Nanobody substitutions against an Exiguobacterium lipocalin-like protein

A tyrosine on a helix of the target, a lipocalin-like domain-containing protein from Exiguobacterium, lies among the arginines of our nanobody's CDR2 loop. The site also includes two neighboring glutamates and a loop of mixed polar and hydrophobic residues. Nothing here has been made or tested: all structures and binding effects are computed.

Target sequence: MKGWQFNKGESGEKFPDEMAWALFCTVEPKRMDATLPFYYDESVFRFSNGSESFYFKVSPSYHEFEVNVKDERGELLYYQLLRTVGKVEVLEDRRDHGELLIVMSEDRDRTVTTIELTVRPRFRVLVKEHYV

Starting nanobody: QVQLQESGGGLVQAGGSLRLSCTTSGFKISNYAVSWFRQAPGEEREFVGRIRRSDGRARYADSVKGRFTISRDNAKNTFYLQMNSLKTEDTAVYYCAAYEIGDLTKYWGQGTQVTVSS

A model of the two together, with the target as the first chain:
Amino acid sequence: MKGWQFNKGESGEKFPDEMAWALFCTVEPKRMDATLPFYYDESVFRFSNGSESFYFKVSPSYHEFEVNVKDERGELLYYQLLRTVGKVEVLEDRRDHGELLIVMSEDRDRTVTTIELTVRPRFRVLVKEHYV
Amino acid sequence: QVQLQESGGGLVQAGGSLRLSCTTSGFKISNYAVSWFRQAPGEEREFVGRIRRSDGRARYADSVKGRFTISRDNAKNTFYLQMNSLKTEDTAVYYCAAYEIGDLTKYWGQGTQVTVSS
């Protein structure tokens, strides 16, 4: 929550900590190796908003984020494996609105891609490419 | 039986280099995730770095990033930790650990002492 155990210079501030992810996803993560600090582990969150189901795999030290979204019938709506994530922020974490901002690393000083991912009340994704 | 053995520790002056080895038996290293930890006297165990099984990519704690490199040699069934530009604060017992995903069993070595003098 407060992040008291991280040095201020560590990259862990570019990703939500374990508690922030668990609050946002409303579930505890399934950790690949719980003996590692969360930042250096890989974690899976599986949750639903009542209409869509979500699979998030978060690998903070690898700067990777994987998302799989399915409808009520189990049909795939959205899949993305992001391998160059620069930053993830929780924009809103309310019962009636849950939204992430994913900022990709710059592509050789040309563009930055942002992804706004809404999980509540319904799945929505906005992908924008910005000139730098 | 799965066994891990660290070696290569010793006394080195600040600014120097050491290479630690973690030799494994009882499994093929390509099937496991491997991590390095260290522990100084009276301190909690600190994560140093890991190498991911699926793609062989390594990640490091900020305190060692750019100075330490993890690698593996599948033919020798051995993981390495190359430590360059050593500092006195790197003094610790270094441990390798192997983790089998799905089984949740983690295997630890006995540790090897690294002492960095000023």

Numbering runs sequentially along each chain, making the target's tyrosine Tyr62 and its glutamates Glu42 and Glu64. Each mutant is built on, and compared with, the best design so far, and every substitution is in the nanobody.

1. What does Arg52Val do in CDR2? The arginine forms salt bridges with target Glu42 and Glu64 and rests against Tyr62, but lies near the target's positive Arg83. Prediction: Binding is greatly impaired, and no reliable pose emerges. Losing two salt bridges probably outweighs any relief from repulsion.

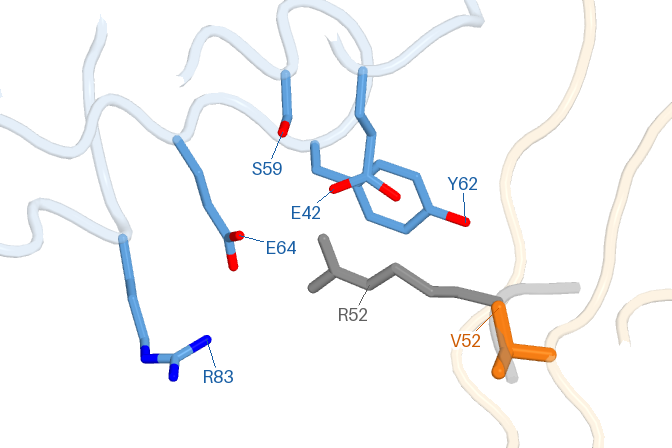
Arg52Val laid onto the earlier pose, with the old side chain gray, the new one orange, and target Glu42, Tyr62, Glu64 and Arg83 blue. Each close-up shows one of several predicted models, with close polar atoms joined by dashes; the text counts only contacts that most of the models share.

2. In CDR3, Leu104 only grazes target Met32, so what follows from Leu104Gly? Prediction: This substitution is predicted to improve binding greatly, and we keep it. Glycine makes no lasting target contact, so contacts do not explain the gain. Its flexibility may let the loop settle more comfortably.

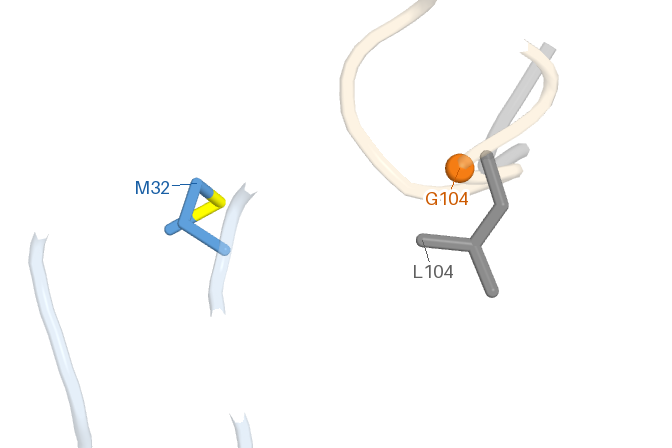
Leu104Gly beside target Met32.

3. CDR3's Lys106 makes a salt bridge with target Asp33 and a hydrogen bond to Thr35. How does Lys106Thr fare? Prediction: It impairs binding severely. Threonine touches Thr35 but keeps neither polar interaction, a plausible cost in this setting. Nanobody Arg50 also trades its packing against target Tyr62 for Leu36.

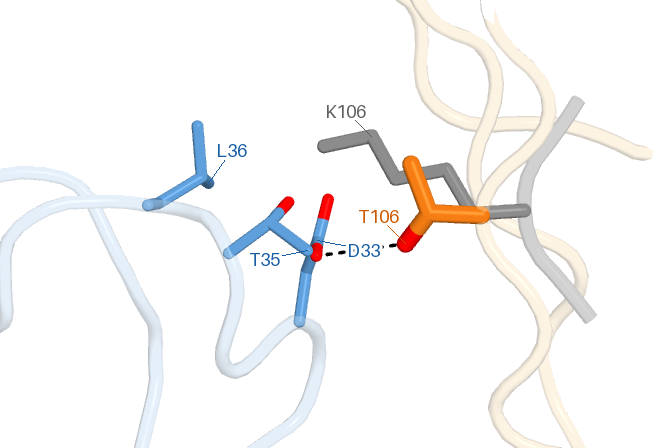
Lys106Thr with target Asp33, Thr35 and Leu36.

4. Does Lys28Thr matter, given that this CDR1 lysine has no persistent contact with the target? Prediction: Binding is strongly impaired. The complex cannot be modelled with confidence, and no lost contact accounts for that.

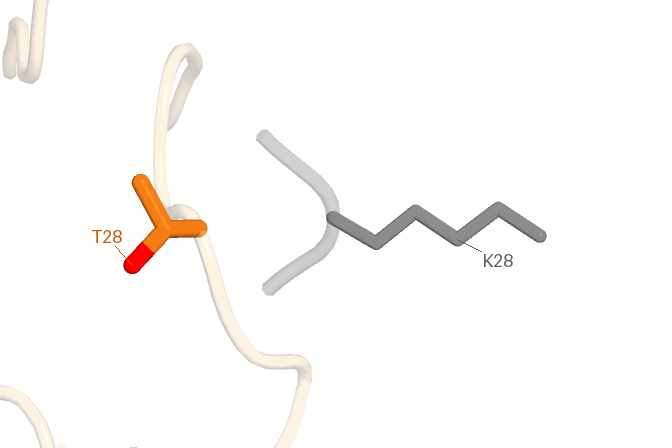
Lys28Thr laid onto the earlier pose, with no target residue close enough to draw.

5. What about Arg57Lys in CDR2? The arginine pairs with target Glu64 near Arg83, lies against Tyr62 and hydrogen-bonds to that tyrosine through its own backbone. Prediction: The swap is predicted to impair binding sharply, leaving no dependable pose. Since the charge is unchanged, arginine's reach or flat guanidinium group probably matters.

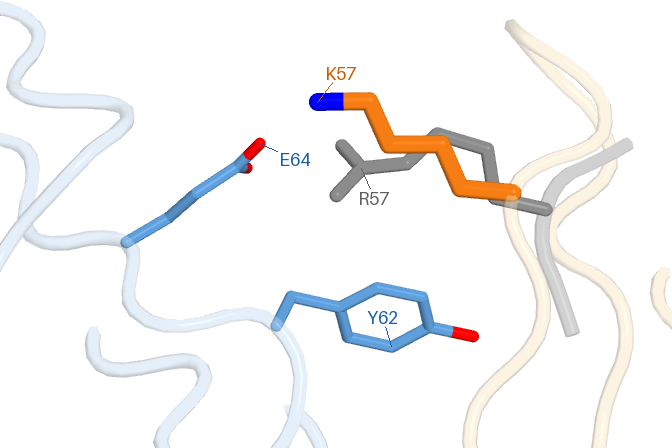
Arg57Lys with target Tyr62 and Glu64.

6. Ser35 in CDR1 just brushes target Leu36. What comes of the extra methyl group in Ser35Thr? Prediction: Binding is heavily impaired. Threonine does pack against Leu36, but nanobody Arg50 shifts its packing from target Tyr62 to Leu36, and nanobody Tyr60 loses a backbone hydrogen bond to target Tyr40. The added bulk may unsettle its neighbors.

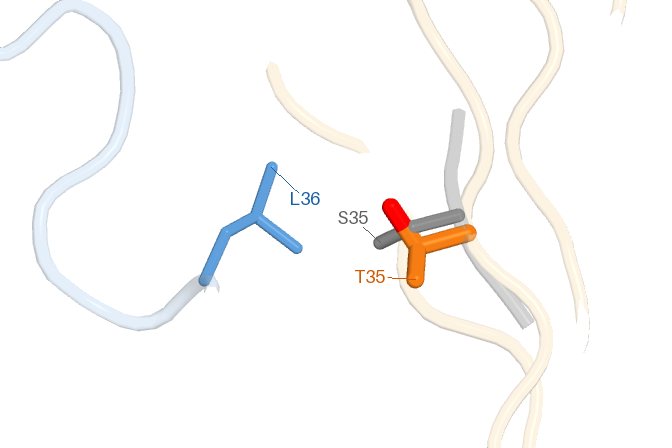
Ser35Thr beside target Leu36.

7. How does CDR2 respond to Arg57Leu + Arg59Tyr? Arg57 engages target Tyr62 and Glu64, while Arg59 lies against target Ser61 and Tyr62 and hydrogen-bonds to the Ser61 backbone. Prediction: The pair greatly impairs binding, and the nanobody's placement becomes uncertain. Removing two positive charges beside an acidic patch is a likely cause, though we cannot apportion the blame.

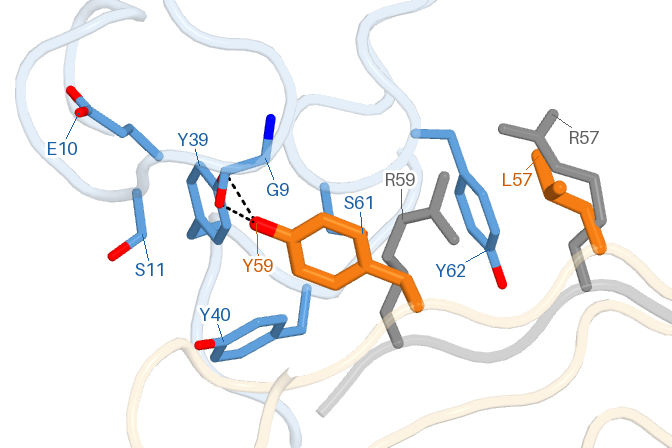
Arg57Leu + Arg59Tyr with target residues including Glu10, Tyr40, Ser61 and Tyr62.

8. What happens in CDR3 with Ile101Gln + Lys106Thr? Ile101 has no regular partner, whereas Lys106 holds target Asp33 and Thr35. Prediction: Together they improve binding, and both are carried forward. Gln101 packs against target Met32, and Thr106 hydrogen-bonds to Thr35. Nanobody Phe37, Arg50 and Tyr99 gain contacts with target Thr35, Leu36 and Ala34, respectively. Only Gln101 separates this mutant from mutant 3, so it appears to make the difference, perhaps by reseating CDR3 along the target loop.

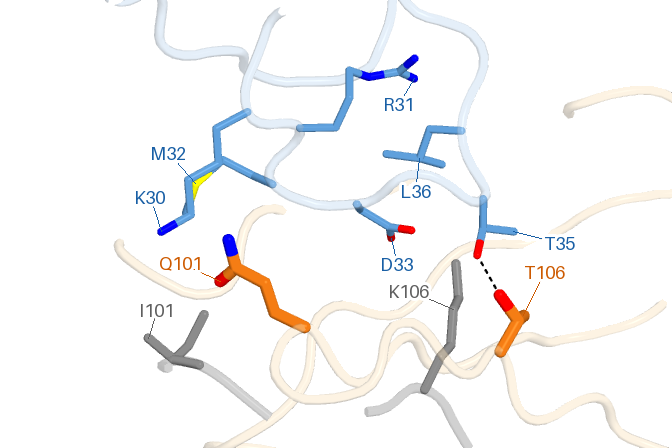
Ile101Gln + Lys106Thr with target Lys30, Arg31, Met32, Asp33, Thr35 and Leu36.

9. With CDR3 changed and Lys28 still lacking a stable target contact, what does Lys28Thr do? Prediction: Here it is predicted to improve binding, and it joins the best design so far. Thr28 finds no partner either, so contacts leave the reversal from mutant 4 unexplained. A substitution's effect can depend on the surrounding sequence.

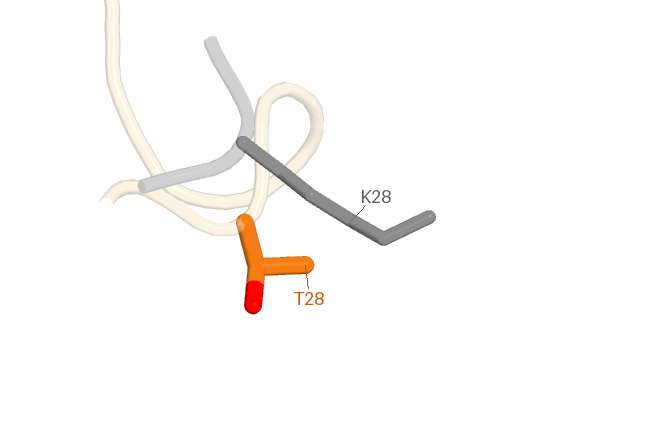
Lys28Thr, with no target residue near enough to appear.

10. Arg52 still bridges target Glu42 and Glu64 and touches Tyr62. How does Arg52Ile compare? Prediction: Binding is badly impaired, with no trustworthy pose. Isoleucine offers more hydrophobic surface than valine, but presumably suffers from the same inability to pair with glutamates.

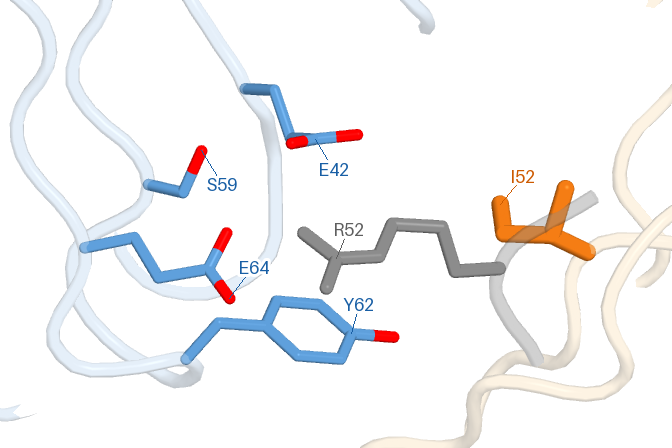
Arg52Ile laid onto the earlier pose, with target Glu42, Ser59, Tyr62 and Glu64.

11. What should we expect from Arg52Tyr + Tyr99Ala? Arg52 holds the two target glutamates, and CDR3's Tyr99 lies across target Met32, Asp33 and Ala34. Prediction: This mutant is predicted to impair binding severely. No convincing complex forms, and the lost salt bridges, the lost ring at position 99, or both could be responsible.

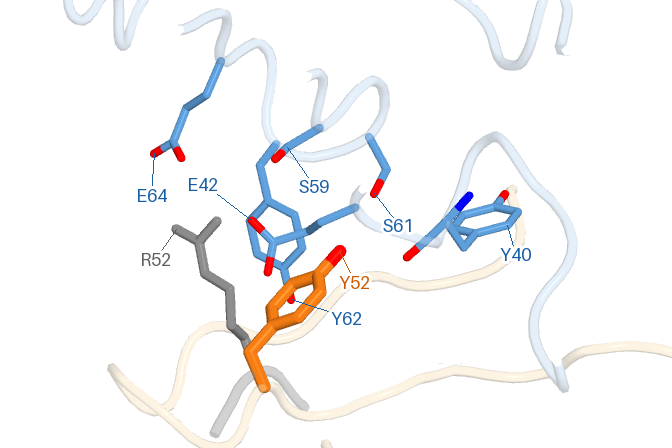
Arg52Tyr laid onto the earlier pose, with target residues including Glu42, Tyr62 and Glu64.

12. And Ile51Phe + Tyr99Gln? In CDR2, Ile51 makes only glancing contact with target Tyr62, while Tyr99 covers target Met32 through Ala34. Prediction: Binding is greatly impaired, and the pose is unresolved. Phenylalanine may crowd CDR2, or glutamine may be a poor replacement for a broad ring. This mutant cannot separate the two.

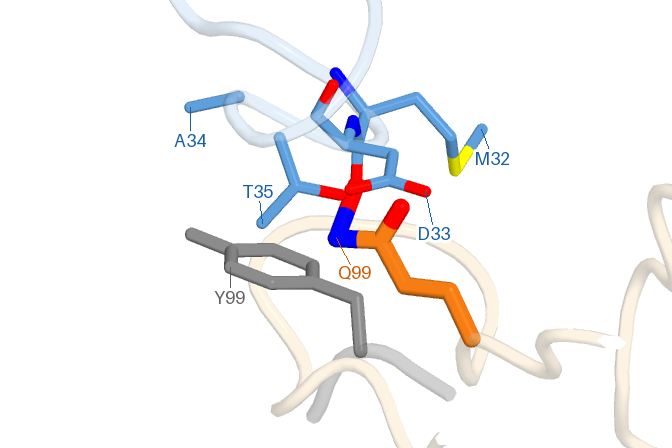
Tyr99Gln with target Met32, Asp33, Ala34 and Thr35.

13. Arg59 touches target Ser61 and Tyr62 and hydrogen-bonds to the Ser61 backbone. Where does Arg59Ser leave us? Prediction: It strongly impairs binding. Serine touches both residues and hydrogen-bonds to Ser61, yet the nanobody moves. Its Phe47 leaves target Pro37, and its Arg50 loses the hydrogen bond to target Tyr40's backbone while gaining a salt bridge with Asp33. The long arginine may help set the orientation.

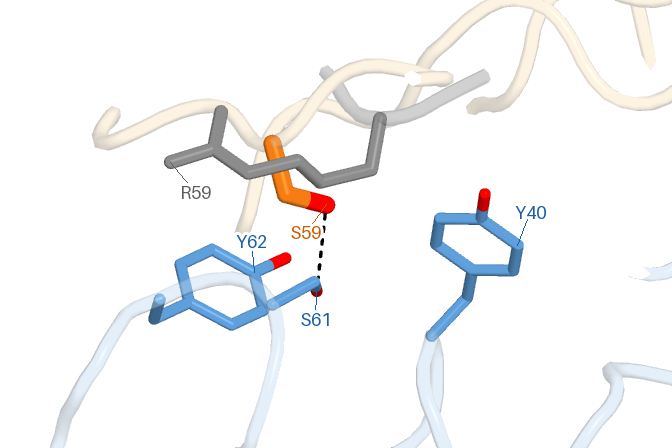
Arg59Ser with target Tyr40, Ser61 and Tyr62.

14. What if Arg59Thr puts a branched side chain in place of that arginine, against target Ser61 and Tyr62? Prediction: Binding is again greatly impaired. Threonine even preserves the hydrogen bond to the Ser61 backbone, but the nanobody shifts, its framework meeting target Trp4 and Gln5 as the same Pro37 and Tyr40 contacts go. Keeping local contacts seems insufficient without arginine's length or charge.

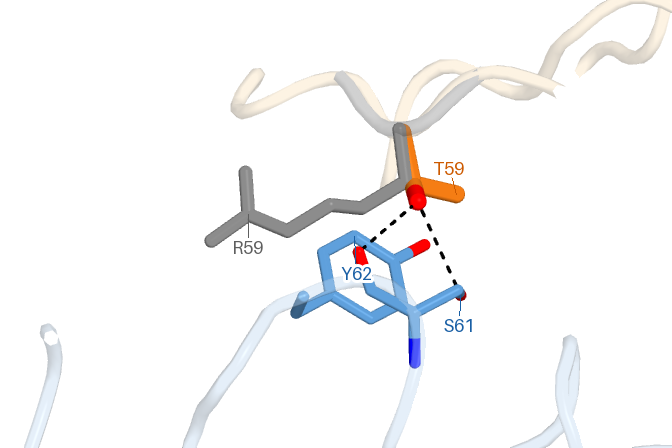
Arg59Thr with target Ser61 and Tyr62, the earlier nanobody laid onto the new pose.

15. What does Tyr99Asn do alone, replacing the ring that spans target Met32, Asp33 and Ala34? Prediction: It is predicted to impair binding sharply. Asparagine retains only Asp33, the pose changes, and nanobody Arg50 loses its hydrogen bonds to target Tyr40 and Tyr62. The ring probably braces the wider interface, which also fits the alanine and glutamine mutants.

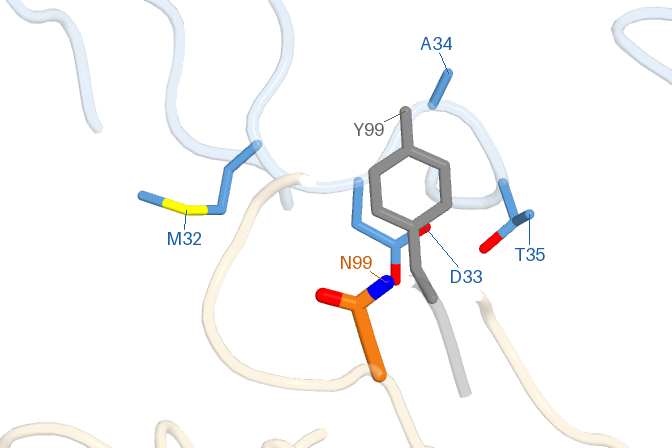
Tyr99Asn with target Met32, Asp33, Ala34 and Thr35.

The best design overall is mutant 9, carrying Lys28Thr + Ile101Gln + Leu104Gly + Lys106Thr. Its interface is modelled with confidence, and it is predicted to bind far better than the starting nanobody.

Final nanobody: QVQLQESGGGLVQAGGSLRLSCTTSGFTISNYAVSWFRQAPGEEREFVGRIRRSDGRARYADSVKGRFTISRDNAKNTFYLQMNSLKTEDTAVYYCAAYEQGDGTTYWGQGTQVTVSS

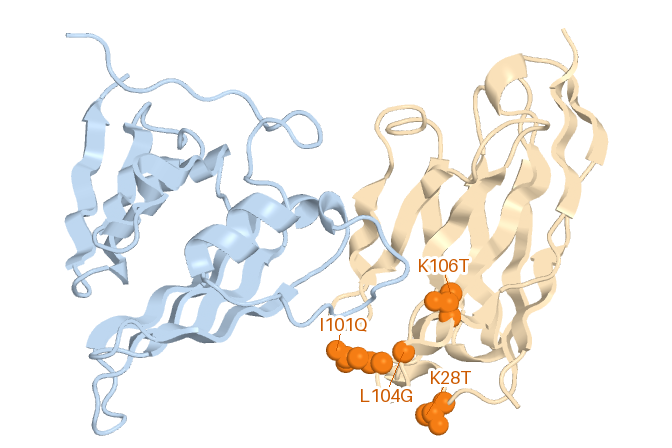
The whole final complex, with the target pale blue, the nanobody pale orange and the side chains that differ from the start as orange spheres.

So what does this target want from a binder? The predictions favor arginines at nanobody positions 52, 57 and 59 around target Tyr62, with Arg52 pairing with Glu42 and Glu64. Nanobody Arg50 adds hydrogen bonds, and framework Phe37, Phe47 and Trp108 cover the target's Thr35 to Pro37 stretch, although none of these four is varied here.

In CDR3, the predictions favor tyrosine at 99 over target Met32 through Ala34, and glycine at 104. They also favor glutamine at 101, reaching target Met32 and the Arg31 backbone, together with threonine at 106, which hydrogen-bonds to target Thr35. Threonine at nanobody position 28 helps only with that pair present.

The predictions argue against replacing Arg52, Arg57 or Arg59, even with lysine at 57, and against shrinking Tyr99, enlarging Ser35 to threonine, or introducing Thr106 without Gln101.